Student: Which surface of the target does this antibody Fv cover? The target is an ArnR1-like winged helix-turn-helix domain-containing protein from a Candidatus Bathyarchaeota archaeon.

Target: MTRRTRAEVILNILTLASNGVTKTRLMYHCNMNYMHFNRYLKELLEAELIQELKTNSAEGIIRKYKTTEKGMQLVEILRKAKEYINI

Starting Fv: VH: QVQLQESGPGLVKPSETLSLTCTVSGGSVTTHLMSWIRQPPGKGLEWIGYILGGRLTSYNPSLKSRVTISVDTAKNQFSLNLNSVTAADTAVYYCARSNLLQNILGRLTNAIVVWGQGTPVTVSS VL: DIVMTQSPLSLPVTPGEPASMSCRSSQSLLDSRGNNKLDWYLQKPGQSPQLLIYLASNRFSGVSDRFSGSGSGTNFTLKISRVEAEDVGVYYCMQNVQLHDTFGPGTKVDIK

A model of the two together, with the target as the first chain:
């Protein structure tokens, strides 16, 4: 398995979070260990590419992460970059 | 409703640096792709470059060695610096903002939606 | 890089009649997801450009249904079903499939 680039990881996280997703579900689908994932998530939150949403439920507060509009504009740029860079 | 207004000197001497500023009102300069486009007299539009989030840039390859786009978040402005200008850099300069657009099939694109009124710049001795 | 061409460069029109113009690219504007990354802009005399069409065929909000875009890959067409006086100006296509955008040279539409 080829090591993923930082750009590929960011593209994956932001794409998966486009409609809102829990941290556990996002980490599972990104196939990342806890420490690497938290480092990326912190950076994406600080850059305002992803945002934390709190939703009330019968069982309490659910925390989800959703890609911002800035984050989705970045997704489109990263898709172009991925296509520009050949194998 | 977002509005964009270019400002800067209308006359620049050859070999100097052209510096323009775009002031954003009704929105944040860091939330959308912000672009510079120019139009030489009697000619077509030429894309110069964009900046997203004050950090990620892309530039026209023919200008890349001379161009810098940057953001001043405190003033809600973004700027164009074009070094070593010649008469070929005489143009009307536009700042612009892209929006993320979606069609009925859910397909996405960044398209240039909001344009400033343009500011003429002449490069002359 | 991608070279954009437009034809005709000058298009005299008669109000009430249809008009058609083309945009061609040296490379395909299809991305890997099947999107035609081609937009159309109109610059009316003395004004800033305005977006007409995005993703080759989608009218931007507020654009008259007299305008329609079509085409795929390297060959695109913009049509005006009934030309009006306010349609005078220069029409630019622009590719945004690459990291840098490229405008075509423009088609100037004028009343005969």

Tutor: It covers a mostly helical face, from E69 to Y84. These structures and binding effects all come from computation, not measurement. Antibody residues are labelled heavy or light and numbered sequentially along each chain; unlabelled residues are the target's.

Student: What does heavy H32R/light S32R do?

Tutor: Heavy H32 hydrogen-bonds to E69 and touches Q73, while light S32 hydrogen-bonds to E83. The pair is predicted to destabilize the complex. Heavy R32 forms a salt bridge with E69, but serine's side-chain bond disappears, as do heavy-chain contacts with K70, Q73 and I77. Those losses may outweigh the gain.

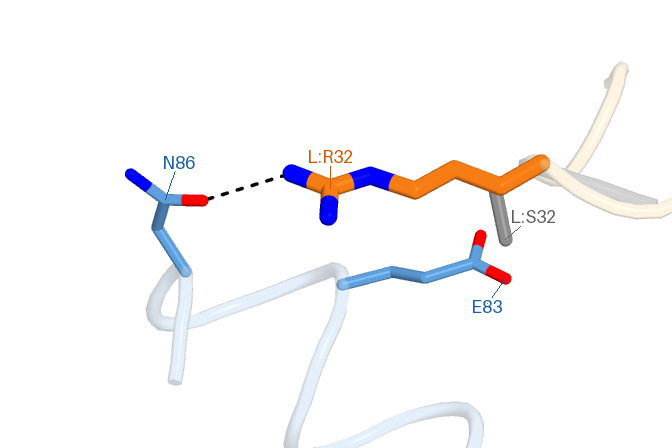
Light S32R is shown near E83 and N86, with the old side chain gray, the new one orange and target residues blue. Throughout, dashed lines are the polar contacts of just the one model drawn; only those that persist from model to model count as bonds in the text.

Student: And heavy T30S/light R33S?

Tutor: Heavy T30 grazes K70, and light R33 lies against the similarly charged R79. The calculation disfavors this design, so the parent sequence remains the starting Fv. Heavy S30 still grazes K70, but light S33 has no lasting contact. Lost packing may cost more than removing repulsion saves.

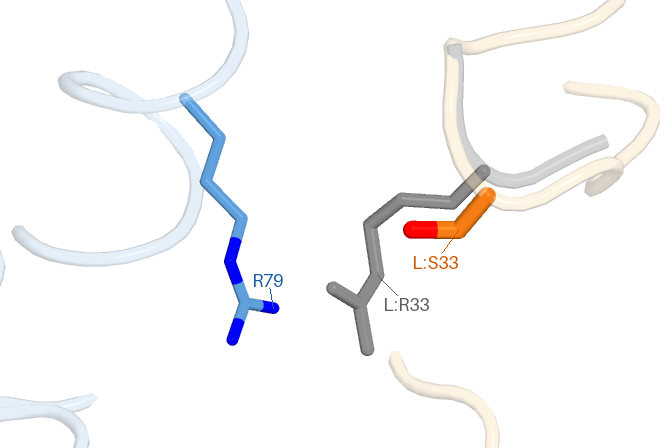
Light R33S is shown with R79.

Student: What about heavy L52Y/L100K?

Tutor: Heavy L52, in CDR-H2, nestles among K70, Q73, L74 and I77; heavy L100, in CDR-H3, touches M72. This design is predicted to bind far worse and cannot be placed reliably. Tyrosine might crowd its site, or lysine might bring charge to a nonpolar contact.

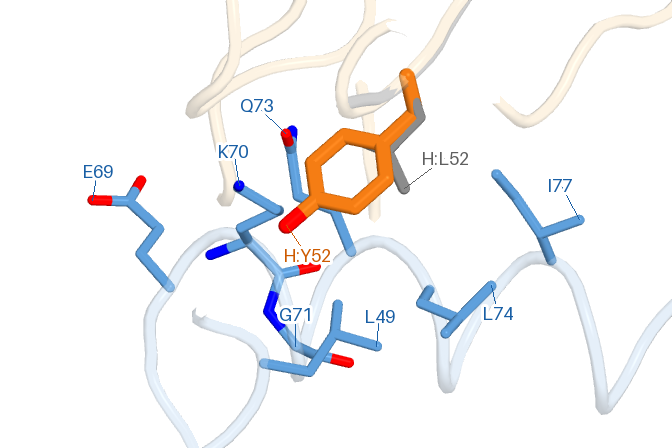
Heavy L52Y is overlaid on the parent pose beside L49, E69, K70, G71, Q73, L74 and I77.

Student: How does heavy N110H/light R33Y fare?

Tutor: Heavy N110 hydrogen-bonds to both the backbone and side chain of Q73, and light R33 meets R79. Predicted binding is about the same, and neither mutation is kept. Histidine trades the backbone bond for packing against E76 and I77, while tyrosine touches R79 without repulsion. Gains and losses plausibly cancel.

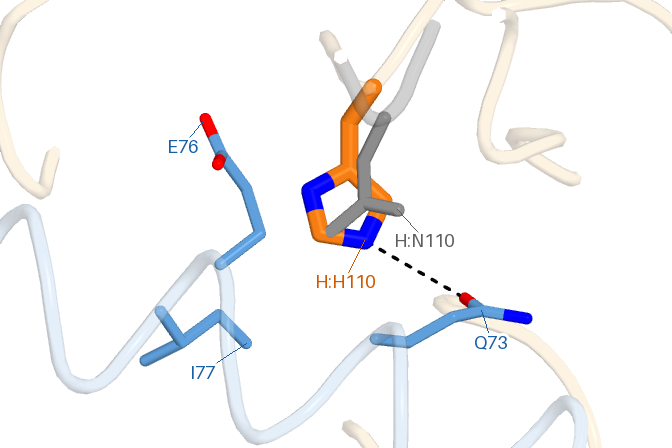
Heavy N110H is shown with Q73, E76 and I77.

Student: What happens with heavy R55I/light S32R?

Tutor: Heavy R55, in CDR-H2, has no consistent target partner; light S32 bonds to E83. The combination is predicted to boost binding and becomes the parent sequence. Heavy I55 settles against L49, K70 and L74, light R32 retains a backbone bond to E83, and backbone bonds form elsewhere to K70, Q73 and K80. Covering two leucines with a hydrophobic side chain is a plausible reason, although neither mutation is tested alone.

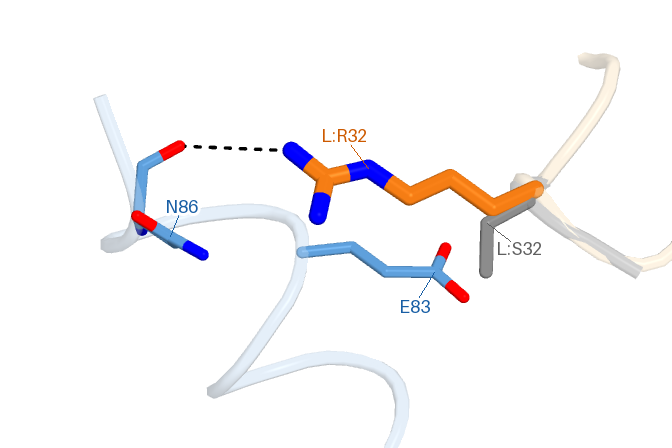
Light S32R is shown with E83 and N86.

Student: And heavy H32R by itself?

Tutor: The CDR-H1 histidine bonds to E69 and touches Q73. The calculation shows no clear preference, so histidine stays. Arginine makes a salt bridge to E69 but leaves Q73, apparently an even exchange.

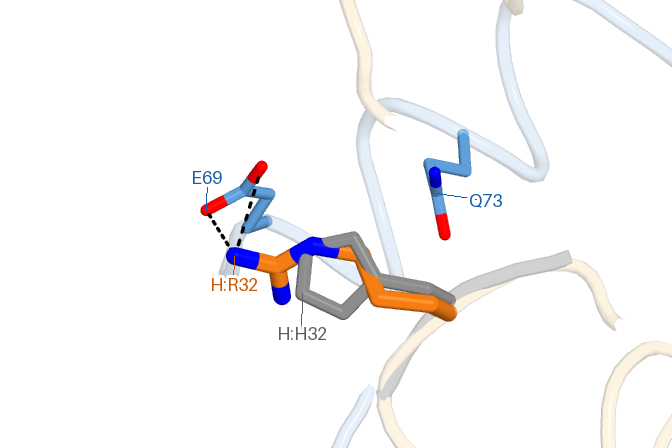
Heavy H32R is shown with E69 and Q73.

Student: What does heavy A111G do?

Tutor: This CDR-H3 alanine makes no sustained contact with the target. Glycine is predicted to diminish binding sharply, leaving no trustworthy pose. Contacts do not explain this; perhaps the extra flexibility unsettles the loop beside heavy N110.

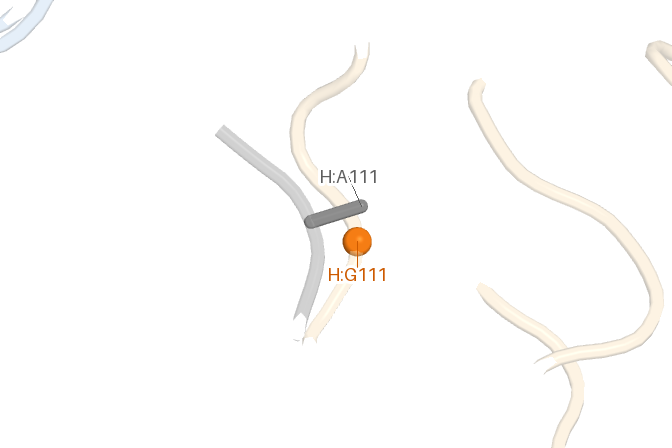
Heavy A111G is overlaid on the parent pose, with no target residue near enough to draw.

Student: How about heavy M34R?

Tutor: Heavy M34, in CDR-H1, also lacks a regular target contact. The mutation is predicted to stabilize the complex and joins the parent sequence. Arginine does not engage the target either, but heavy T30 now bonds to E48, heavy Y50 regains I77, and heavy S98 regains Q73, while a few other contacts lapse. The effect seems indirect, possibly through loop positioning.

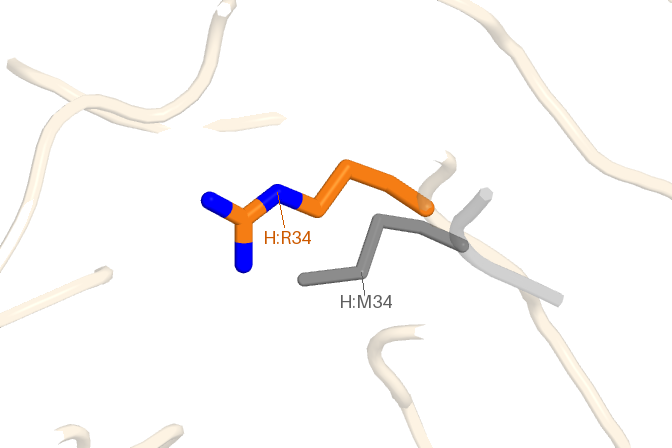
Heavy M34R is shown, with no target residue near enough to draw.

Student: What comes of heavy T31S/light R33E?

Tutor: Heavy T31 only brushes K70 and Q73, and light R33 still faces R79. This design is favored by the calculation, and both mutations carry forward. Heavy S31 remains peripheral, whereas light E33 forms a salt bridge with R79. Turning repulsion into attraction is a likely explanation, though the two contributions are not separated.

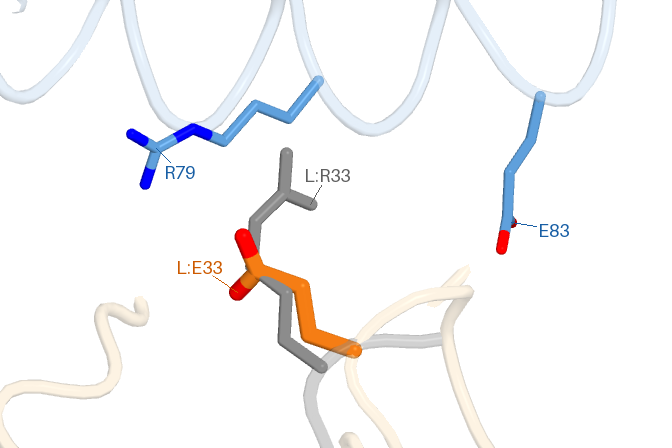
Light R33E is shown with R79 and E83.

Student: How does heavy H32R behave in this parent sequence?

Tutor: Here histidine just hydrogen-bonds to E69. Predicted stability hardly changes, and the mutation is dropped. Arginine lies against E69 and forms a salt bridge, which seems worth no more than the bond it replaces.

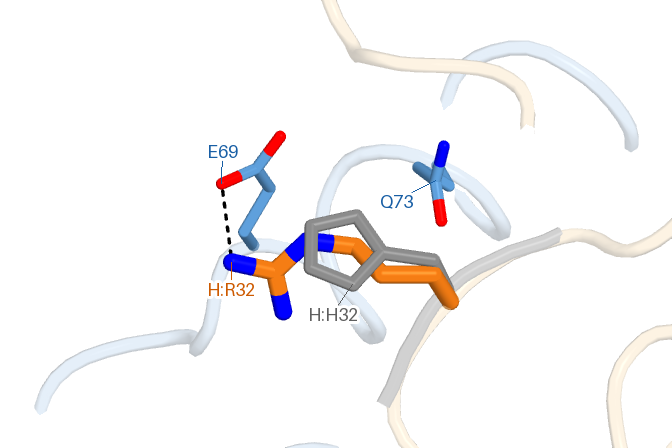
Heavy H32R appears beside E69 and Q73.

Student: And heavy H32R/S58V?

Tutor: Heavy H32 has its E69 bond, while heavy S58, in CDR-H2, has no persistent target contact. The pair is predicted to bind about equally well, so the parent sequence stands. The salt bridge returns and valine finds no partner, suggesting the same even trade.

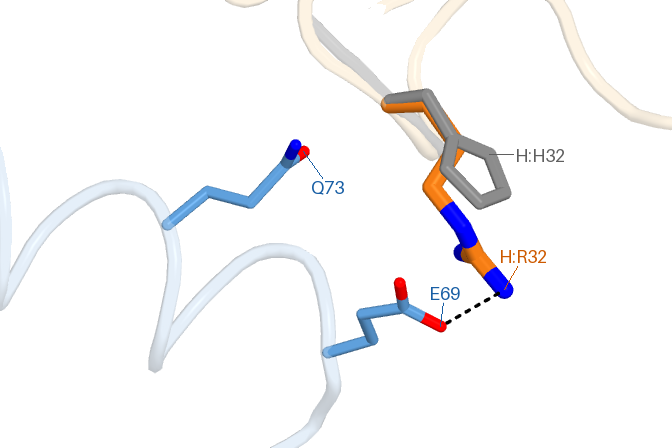
Heavy H32R is drawn with E69 and Q73.

Student: What about heavy L33Q?

Tutor: Heavy L33, in CDR-H1, makes a backbone hydrogen bond to Q73 and rests against I77. Glutamine is strongly disfavored by the calculation, and its placement is too uncertain to read contacts. A polar amide probably suits the hydrophobic surface of I77 poorly.

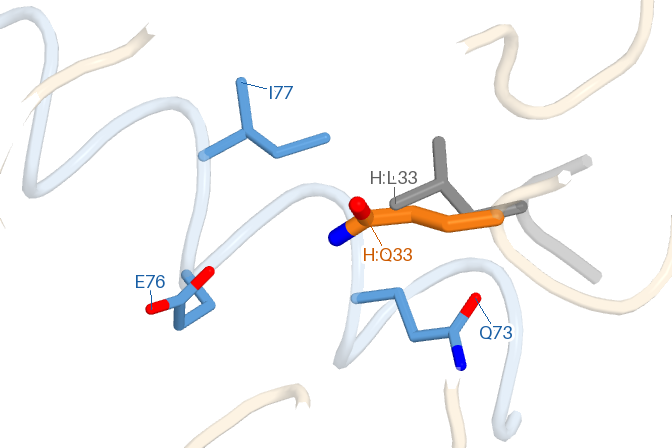
Heavy L33Q is overlaid on the parent pose near Q73, E76 and I77.

Student: How does light L99I fare?

Tutor: This CDR-L3 leucine sits against K80 and A81. The swap is essentially neutral in the calculation and is not adopted. Isoleucine keeps both contacts and reaches Y84, so either aliphatic shape appears to fit.

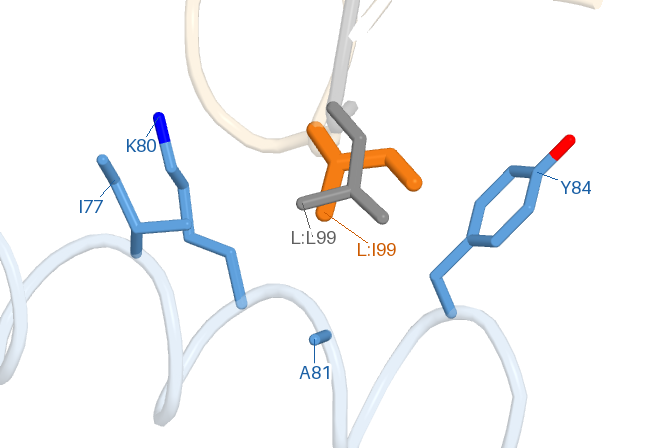
Light L99I is shown with I77, K80, A81 and Y84.

Student: What happens with heavy N99K/light V97L?

Tutor: Heavy N99 skims E69 and Q73; light V97 skims K80 and Y84. Predicted binding stays level, and the parent sequence is unchanged. Lysine remains at the fringe, and leucine only grazes K80. Presumably neither engages enough to matter.

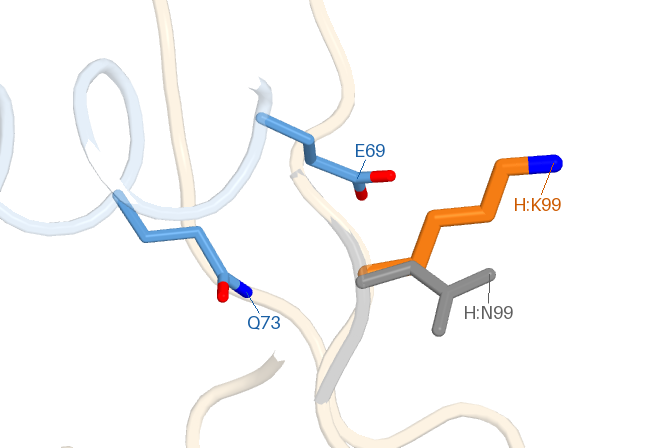
Heavy N99K is shown with E69 and Q73.

Student: And heavy G53N?

Tutor: Heavy G53, in CDR-H2, has a backbone hydrogen bond to K70. The mutation is predicted neither to boost nor to diminish binding appreciably, so glycine stays. Asparagine preserves that bond, which probably depends little on the side chain.

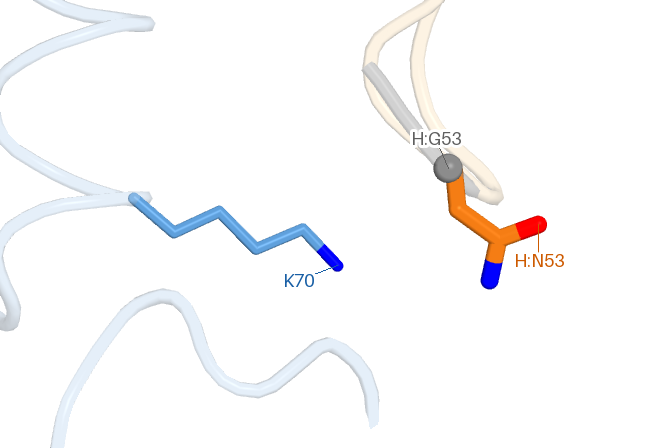
Heavy G53N is shown with K70.

Student: Which design is best overall?

Tutor: The one with heavy T31S/M34R/R55I and light S32R/R33E. It is predicted to bind far better than the starting Fv, with a confidently modelled interface.

Final Fv: VH: QVQLQESGPGLVKPSETLSLTCTVSGGSVTSHLRSWIRQPPGKGLEWIGYILGGILTSYNPSLKSRVTISVDTAKNQFSLNLNSVTAADTAVYYCARSNLLQNILGRLTNAIVVWGQGTPVTVSS VL: DIVMTQSPLSLPVTPGEPASMSCRSSQSLLDREGNNKLDWYLQKPGQSPQLLIYLASNRFSGVSDRFSGSGSGTNFTLKISRVEAEDVGVYYCMQNVQLHDTFGPGTKVDIK

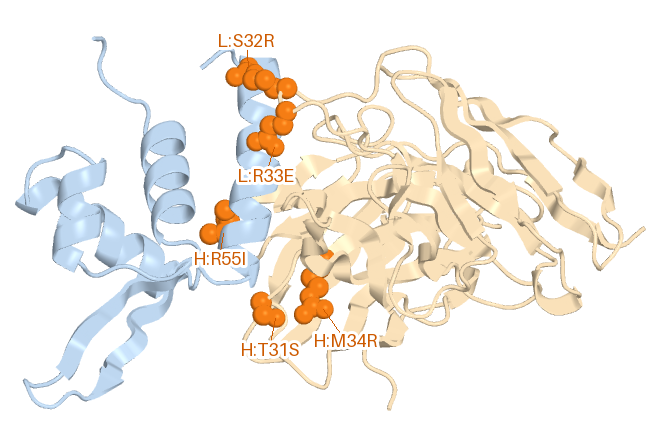
The final complex is shown with the target pale blue, the Fv pale orange and the mutated side chains as orange spheres.

Student: So what does this target want from a binder?

Tutor: The predictions favor hydrophobic cover for its nonpolar patches: heavy L33, Y50 and L56 on I77, heavy L52 and I55 around L74 and L49, heavy L100 on M72, and leucine or isoleucine at light 99 by K80 and A81. Polar partners complete the interface, with heavy N110 bonding to Q73, histidine or arginine at heavy 32 meeting E69, and light K37 and E33 offering opposite charges to E76 and R79, respectively.

Away from direct contact, they favor arginine at heavy 34 and alanine over glycine at heavy 111. They argue against glutamine at heavy 33, and against replacing heavy L52 and L100 together with a bulky aromatic and a charged side chain.